Side-chain swaps in a nanobody against a four-helix bundle copper-binding protein

The target was a four-helix bundle copper-binding protein from Flavobacteriales, possibly one domain of it: MRNEKLINALGNCINHCNYCADACLDEDNVKMMKDCIRIDRVCAEACAALNQILATSYSDVNALVEYCKKVCQDCADECDKHDHQHCKDCAQACRECVEACEVYLA

The starting binder was a nanobody (VHH): QVQLAETGGGLVQPGGARTLSCAASESDIRVILMGWYRQAPGKPRELVAEIWRRGATYYGDSLKGRFTISRDNAANTVNLQMNNLAPEDTALYYCNAYIDRGGRVREYWGQGTQVTVSS

Modelled complex:
């Protein structure tokens, strides 16, 4: 499939970001998770848009790949502030997505 | 300049084994993705195996199970263990890498190392 490396990384990242945002709502002090929830949701939306476009033959995508790379890095940095497993897993998936964006833009 | 050095090619009998190695030449680099492609005469170049910096591995569709890619703890060397080699594995094997140097990621190719499996 065209762009399979980046499409797979985006899919995994989308899933982890959506799960992490939902899991944050069940934490005892949900107010402390507000920034994590927000960036998880932003990251999932941006990555979903890019993922769907990459499945087409439309090629003028580099600006969106750069944006997704930045948001994935921001999401990983925010998730790293928290000591919950869903945050650690999400940060890992986001960092893998950053690297997939880097390879795509090479 | 970053260069990729491939070693381990040569002649092998059917059923034999070989390990290919590829090393990146510079320090102070971040190797994001390394792997191997191969090209037999008259055929297109195809993915053999690749390994990402964080450990994920992927193999060409017809090669899974006989070949294993691994990464040295030094992080700049990748090895391809090839087992139960057959004449159809005869090809020029190329190291490929995506390497971050100074914030810029570039693709690199080795010159290739020949593996020949005699019948």
């Amino acid at each position: 499939m065209r762009n399979e490396k980046l499409i797979n990384a985006l899919g995994n990242c989308i899933n982890h970001c959506n799960y992490c945002a939902d899991a944050c709502l069940d934490e005892d002090n949900v107010k402390m998770m507000k920034d994590c929830i927000r960036i998880d949701r932003v990251c999932a939306e941006a990555c979903a848009a890019l993922n769907q476009i990459l499945a087409t033959s439309y090629s003028d995508v580099n600006a969106l790949v750069e944006y997704c790379k930045k948001v994935c890095q921001d999401c990983a940095d925010e998730c790293d502030k928290h000591d919950h497993q869903h945050c650690k897993d999400c940060a890992q998936a986001c960092r893998e997505c950053v690297e997939a964006c880097e390879v795509y833009l090479a | 300049q970053v260069q990729l050095a491939e070693t381990g090619g040569g002649l092998v009998q059917p059923g034999g084994a070989r390990t290919l190695s590829c090393a990146a030449s510079e320090s102070d680099i971040r190797v994001i993705l390394m792997g191997w492609y191969r090209q037999a005469p008259g055929k297109p170049r195809e993915l053999v195996a690749e390994i990402w910096r964080r450990g994920a591995t992927y193999y060409g569709d017809s090669l899974k199970g006989r070949f294993t890619i691994s990464r040295d703890n030094a992080a700049n060397t990748v090895n391809l263990q090839m087992n139960n080699l057959a004449p159809e594995d005869t090809a020029l094997y190329y190291c490929n890498a995506y390497i971050d140097r100074g914030g810029r990621v570039r693709e690199y190719w080795g010159q290739g190392t020949q593996v020949t499996v005699s019948s």

The site spanned two target helices, one bearing Glu4, Lys5, Asn8 and Ala9, the other Gln92, Glu96, Glu99, Ala100, Glu102 and Val103, with Ala106 in a loop just beyond. Residues are numbered sequentially along each chain, without an antibody numbering scheme. Every structure and binding effect here was computed, and none was measured. Each variant was built on the best design so far and replaced it only if predicted to be better.

1. R54K changed the binder's CDR2 Arg54, which lay against the target's Arg95, Glu96 and Glu99 and formed a salt bridge with Glu99. Against the starting design, the variant lost on predicted affinity. Lys54 touched only Glu96. It kept the charge, but without arginine's broad, flat tip it apparently covered too little of the helix.

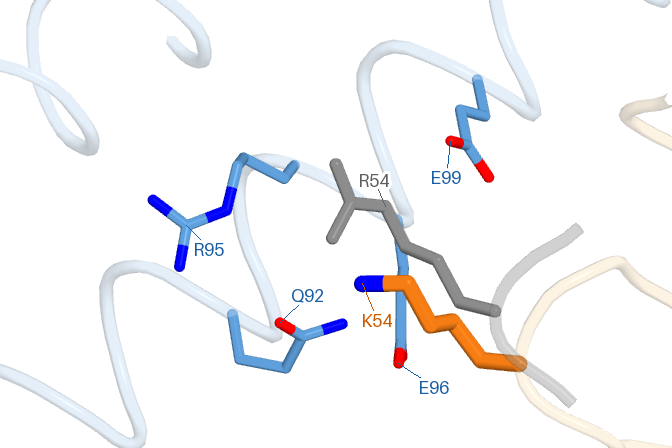
R54K near the target's Arg95, Glu96 and Glu99, with the old side chain gray, the new one orange and target residues blue. Dashes in these pictures mark polar contacts in a single prediction; the text counts only contacts that most of the models share.

2. E50D/Y98L shortened CDR2 Glu50, the salt-bridge partner of the target's Lys5, and replaced CDR3 Tyr98, which rested on the target's Val103 and Ala106. On this prediction, the pair would make binding much weaker. No reliable pose emerged. Aspartate may have fallen short of Lys5, or leucine may have covered less than the ring, but the effects could not be separated.

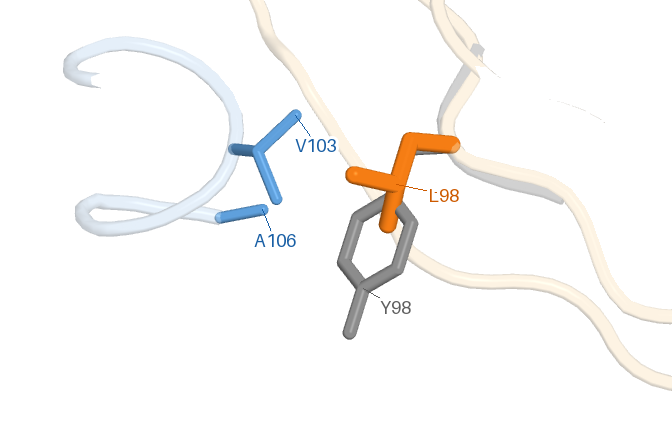
Y98L, overlaid on the earlier design's pose, beside the target's Val103 and Ala106.

3. R54K/V105I again replaced Arg54, the partner of Glu99, and enlarged CDR3 Val105, which touched the target's Glu102 and Ala106. Against the starting design, it likely lost on binding by a wide margin. The complex could not be modelled with confidence. Since R54K alone had cost less, isoleucine probably added to the harm, perhaps by crowding.

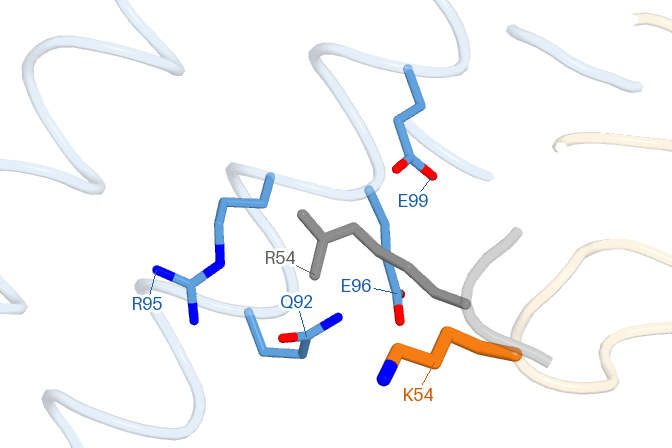
R54K with the target's Gln92, Arg95, Glu96 and Glu99.

4. R30F/R106K replaced CDR1 Arg30, which bridged the target's Glu99 and Glu102, and CDR3 Arg106, which grazed the target's Ala106. The prediction flagged a possible affinity loss. Phe30 only brushed Glu99, and Lys106 made no lasting contact. The binder's Arg54 gained a bridge to Glu96, but its Ile32 lost Glu102 and its Leu33 lost Val103. Removing Arg30's salt bridges was the likelier cause, though it was not tested alone.

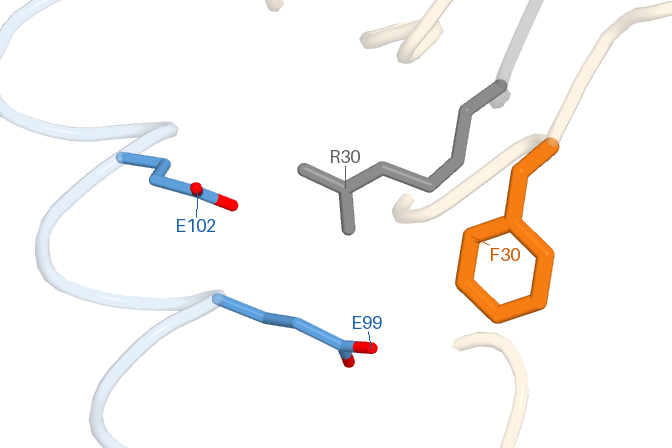
R30F beside the target's Glu99 and Glu102.

5. Y98D put a small acid in place of the CDR3 ring covering the target's Val103 and Ala106. Against the starting design, the variant lost heavily on predicted affinity. It gave no dependable pose. A carboxylate is costly to strip of water and probably gained little in return on this nonpolar patch.

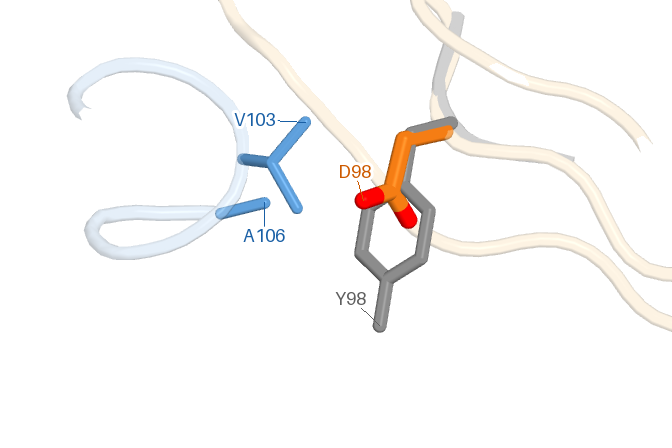
Y98D, overlaid on the earlier design's pose, near the target's Val103 and Ala106.

6. L33W/W52Y changed CDR1 Leu33, which touched the target's Lys5 and Val103, and CDR2 Trp52, which touched both of those and Ala100. On this prediction, binding would be far weaker. The binder could not be placed reliably. Tryptophan may have overfilled the space at 33, or tyrosine may have buried an unpaired hydroxyl at 52.

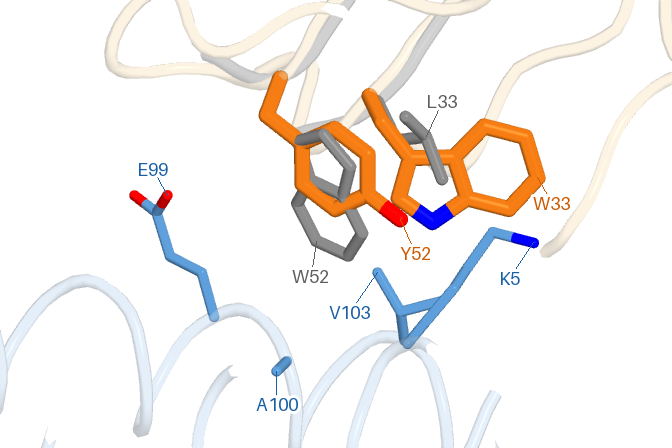
L33W/W52Y, overlaid on the earlier design's pose, with the target's Lys5, Ala100 and Val103.

7. R53M removed the charge of CDR2 Arg53, which lay against the target's Glu99 and formed a salt bridge with it. Against the starting design, it likely won on binding, and it became the best design so far. Met53 still leaned on Glu99, and the binder's Trp52 now touched that residue too. Arg30 and Arg54 had also been bridging Glu99, so a third positive charge may have been surplus in this setting.

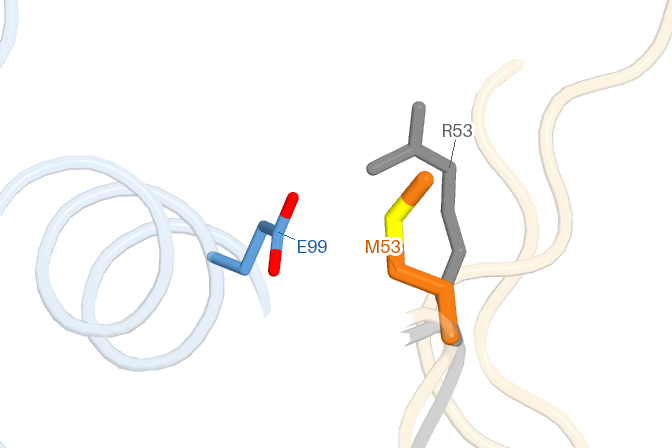
R53M beside the target's Glu99.

8. L33I/R54S reshaped Leu33, in contact with the target's Lys5 and Val103, and shrank Arg54, which spanned Arg95, Glu96 and Glu99. The prediction flagged a possible large affinity loss. Ile33 kept only Val103, and the binder's Trp52 lost that contact. Ser54 made hydrogen bonds to Gln92 and Glu99, and the binder's Val105 touched Ala106, but these apparently did not repay the lost packing and salt bridge.

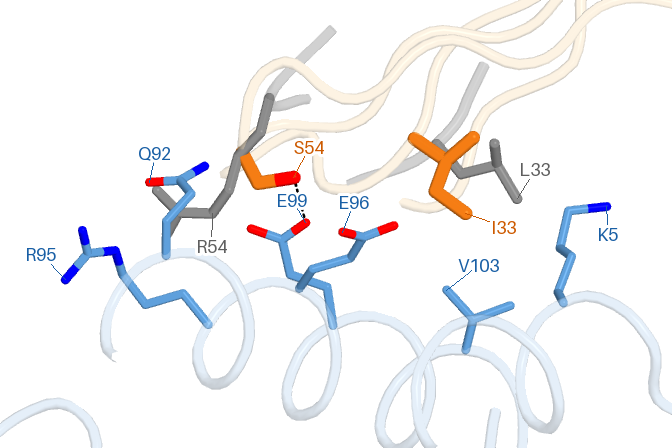
L33I/R54S with the target's Lys5, Gln92, Glu96, Glu99 and Val103.

9. W52F/R54Y changed Trp52, then touching the target's Lys5, Glu99, Ala100 and Val103, and Arg54, which bridged Glu99 but sat near the like-charged Arg95. Against the best design so far, the variant won on predicted affinity, and both swaps were carried forward. Phe52 kept all those contacts except Glu99, and Tyr54 lay across Glu96 and Glu99. The binder's Ile32 gained Val103, and its CDR2 Tyr58 settled against Glu4 and Lys5. The smaller ring at 52 may have allowed closer seating, while Tyr54 offered a broad face without repelling Arg95. Neither swap was tested alone.

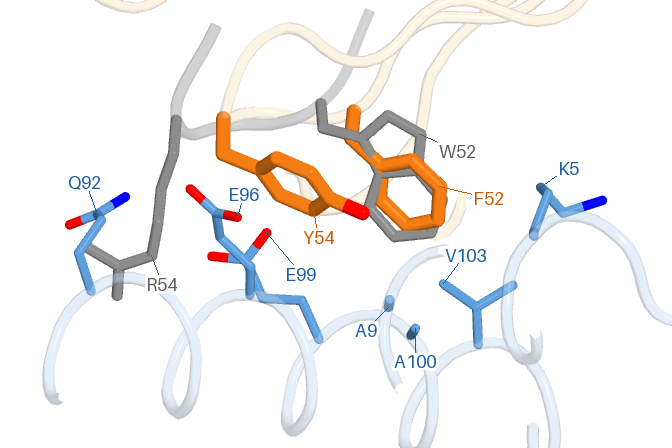
W52F/R54Y with the target's Lys5, Glu96, Glu99, Ala100 and Val103.

10. E50W/Y54N replaced Glu50, which touched and bridged the target's Lys5, and Tyr54, which covered Glu96 and Glu99. On this prediction, the pair would make binding much weaker. No trustworthy pose was found. Tryptophan could not supply the countercharge for Lys5, and asparagine offered less surface, so either or both could have been responsible.

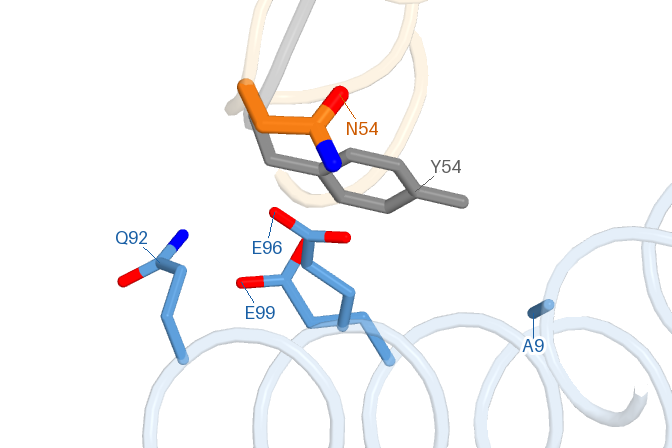
Y54N, overlaid on the earlier design's pose, near the target's Glu96 and Glu99.

11. Y98D was applied to the updated design, where Tyr98 still covered the target's Val103 and Ala106. Against the best design so far, it likely lost on binding. This time a pose held: Asp98 touched Val103 but not Ala106, and the binder's Phe52 picked up Glu99. The revised CDR2 may have cushioned the loss, but the patch still seemed to prefer a ring.

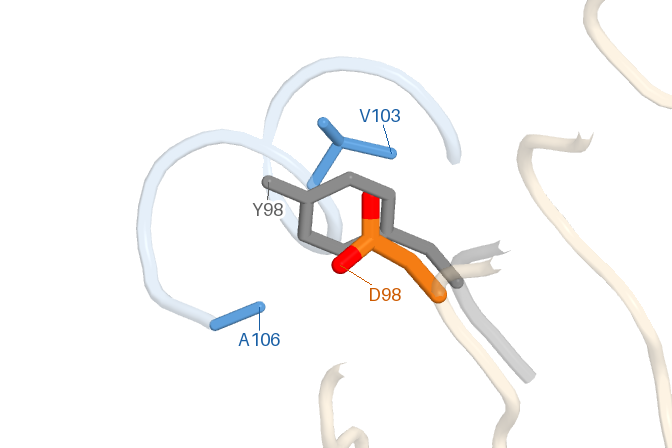
Y98D beside the target's Val103 and Ala106.

12. V105K put a long, positive side chain in place of Val105, which rested against the target's Glu102. The prediction flagged a possible steep drop in affinity. The pose became uncertain, so no contacts could explain the result. Together with variant 3, it hinted that this position suited a compact residue, even with an acid nearby.

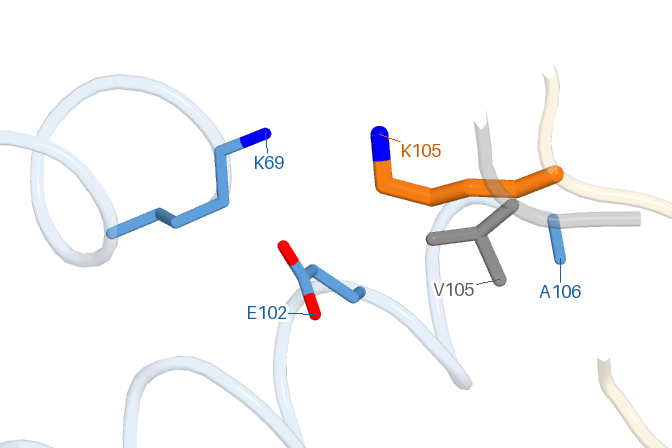
V105K with the target's Lys69, Glu102 and Ala106.

13. Y54R/Y58H replaced Tyr54, lying on the target's Glu96 and Glu99, and Tyr58, which touched Glu4 and Lys5 and hydrogen-bonded to Asn8. Against the best design so far, the variant lost badly on predicted affinity. Arg54 regained its bridge to Glu99 along with its closeness to Arg95, while His58 kept only Lys5. The binder's Phe52 traded Val103 for Glu99, and its Val105 left Glu102. One salt bridge apparently could not offset the repulsion and lost contacts.

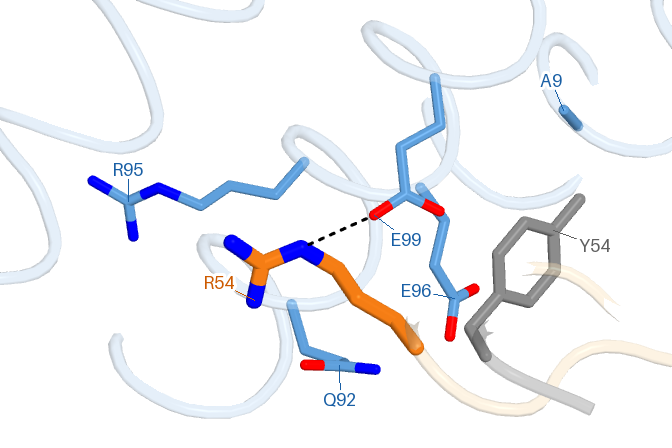
Y54R near the target's Arg95, Glu96 and Glu99.

14. D28K/M53R reversed the charge of CDR1 Asp28, which had no stable target contact, and restored arginine at Met53, which leaned on the target's Glu99. On this prediction, binding would be stronger, and both swaps were kept. Arg53 bridged Glu99, and Arg30 recovered its own bridge to it. With Arg54 gone, a charge at 53 may no longer have been surplus. Lys28 made no steady contact but could have helped through longer-range attraction to the acidic helix, so the credit stayed undivided.

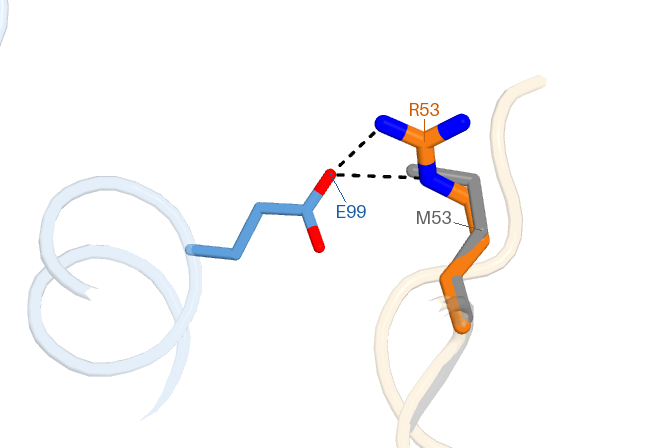
M53R beside the target's Glu99.

15. R30K/Y58A changed Arg30, which bridged the target's Glu99 and Glu102, and cut back Tyr58, the partner of Glu4, Lys5 and Asn8. Against the best design so far, it likely lost on binding by a large margin. Lys30 only skimmed Glu99, and Ala58 had no lasting contact. Lysine seemed unable to span two acids as arginine had, and the grip on both helices probably loosened.

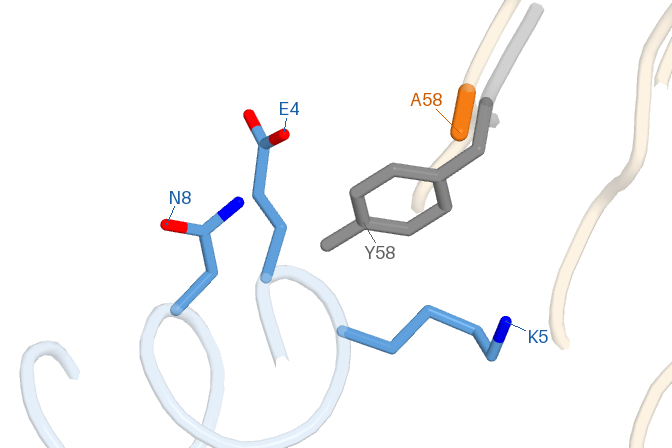
Y58A near the target's Glu4, Lys5 and Asn8.

16. Y54N/Y58N replaced two tyrosines, one on the target's Glu96 and Glu99, the other on Glu4, Lys5 and Asn8. The prediction flagged a possible major affinity loss. Asn54 touched Glu96 and hydrogen-bonded to Glu99, while Asn58 merely grazed Lys5. The binder's Ile32 lost Val103, although its Phe52 gained Glu99 and its Val105 gained Ala106. Small amides apparently could not substitute for broad rings.

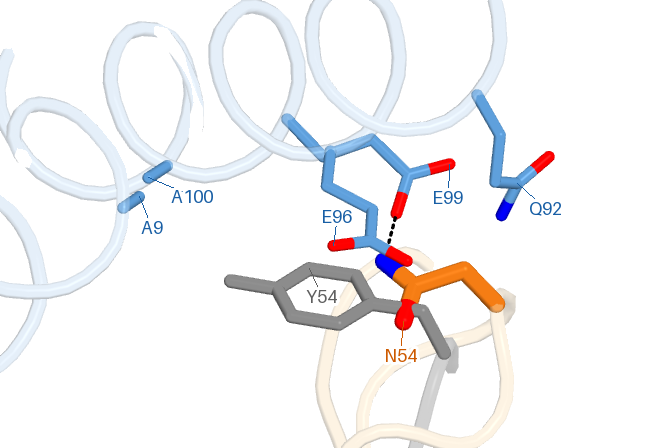
Y54N near the target's Gln92, Glu96 and Glu99.

17. R30K/Y58G again changed Arg30, the bridge to the target's Glu99 and Glu102, and removed Tyr58's side chain from Glu4, Lys5 and Asn8. Against the best design so far, the variant lost heavily on predicted affinity. Lys30 scarcely reached Glu99, and Gly58 made no stable contact, though the binder's Val105 gained Ala106. As in variant 15, losses on both helices were the probable cause.

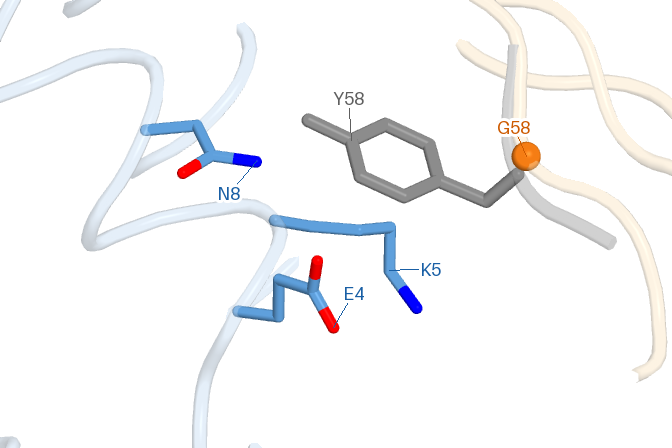
Y58G near the target's Glu4, Lys5 and Asn8.

The best design overall was variant 14, which differed from the start by D28K/W52F/R54Y: QVQLAETGGGLVQPGGARTLSCAASESKIRVILMGWYRQAPGKPRELVAEIFRYGATYYGDSLKGRFTISRDNAANTVNLQMNNLAPEDTALYYCNAYIDRGGRVREYWGQGTQVTVSS

It was predicted to bind far better than the start, and its interface was modelled with confidence.

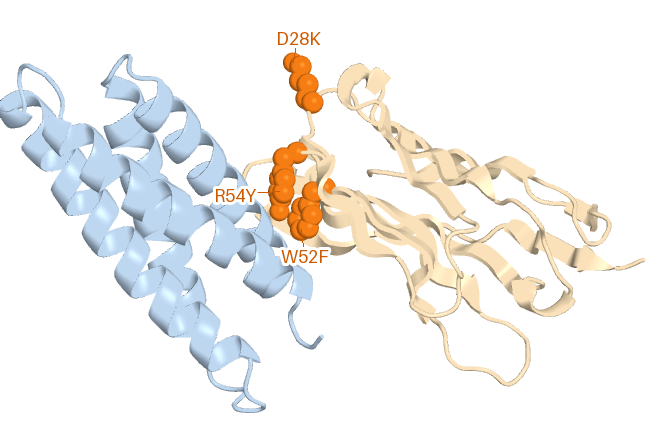
The whole final complex, with the target pale blue, the binder pale orange and side chains that differ from the start as orange spheres.

The predictions favored a binder that gripped both helices. On the acidic helix, they favored Arg30 bridging the target's Glu99 and Glu102, with a broad, neutral Tyr54 over Glu96 and Glu99. Position 53 did better as methionine alongside Arg54, and as arginine alongside Tyr54 and Lys28. On the other helix, they favored Glu50 paired with the target's Lys5, and Tyr58 touching Glu4 and Lys5 while hydrogen-bonding to Asn8. The nonpolar surface around the target's Ala100, Val103 and Ala106 suited the binder's Ile32, Leu33, Phe52 and Tyr98, with a compact Val105 against Glu102.

The predictions argued against lysine as a stand-in for arginine at 30 or 54, small polar residues at 54, smaller side chains at 58, an acid at 98, extra bulk at 105, and disturbing Leu33 or Glu50. Many of these preferences came from paired swaps, so they were less certain for any one residue than for the pair.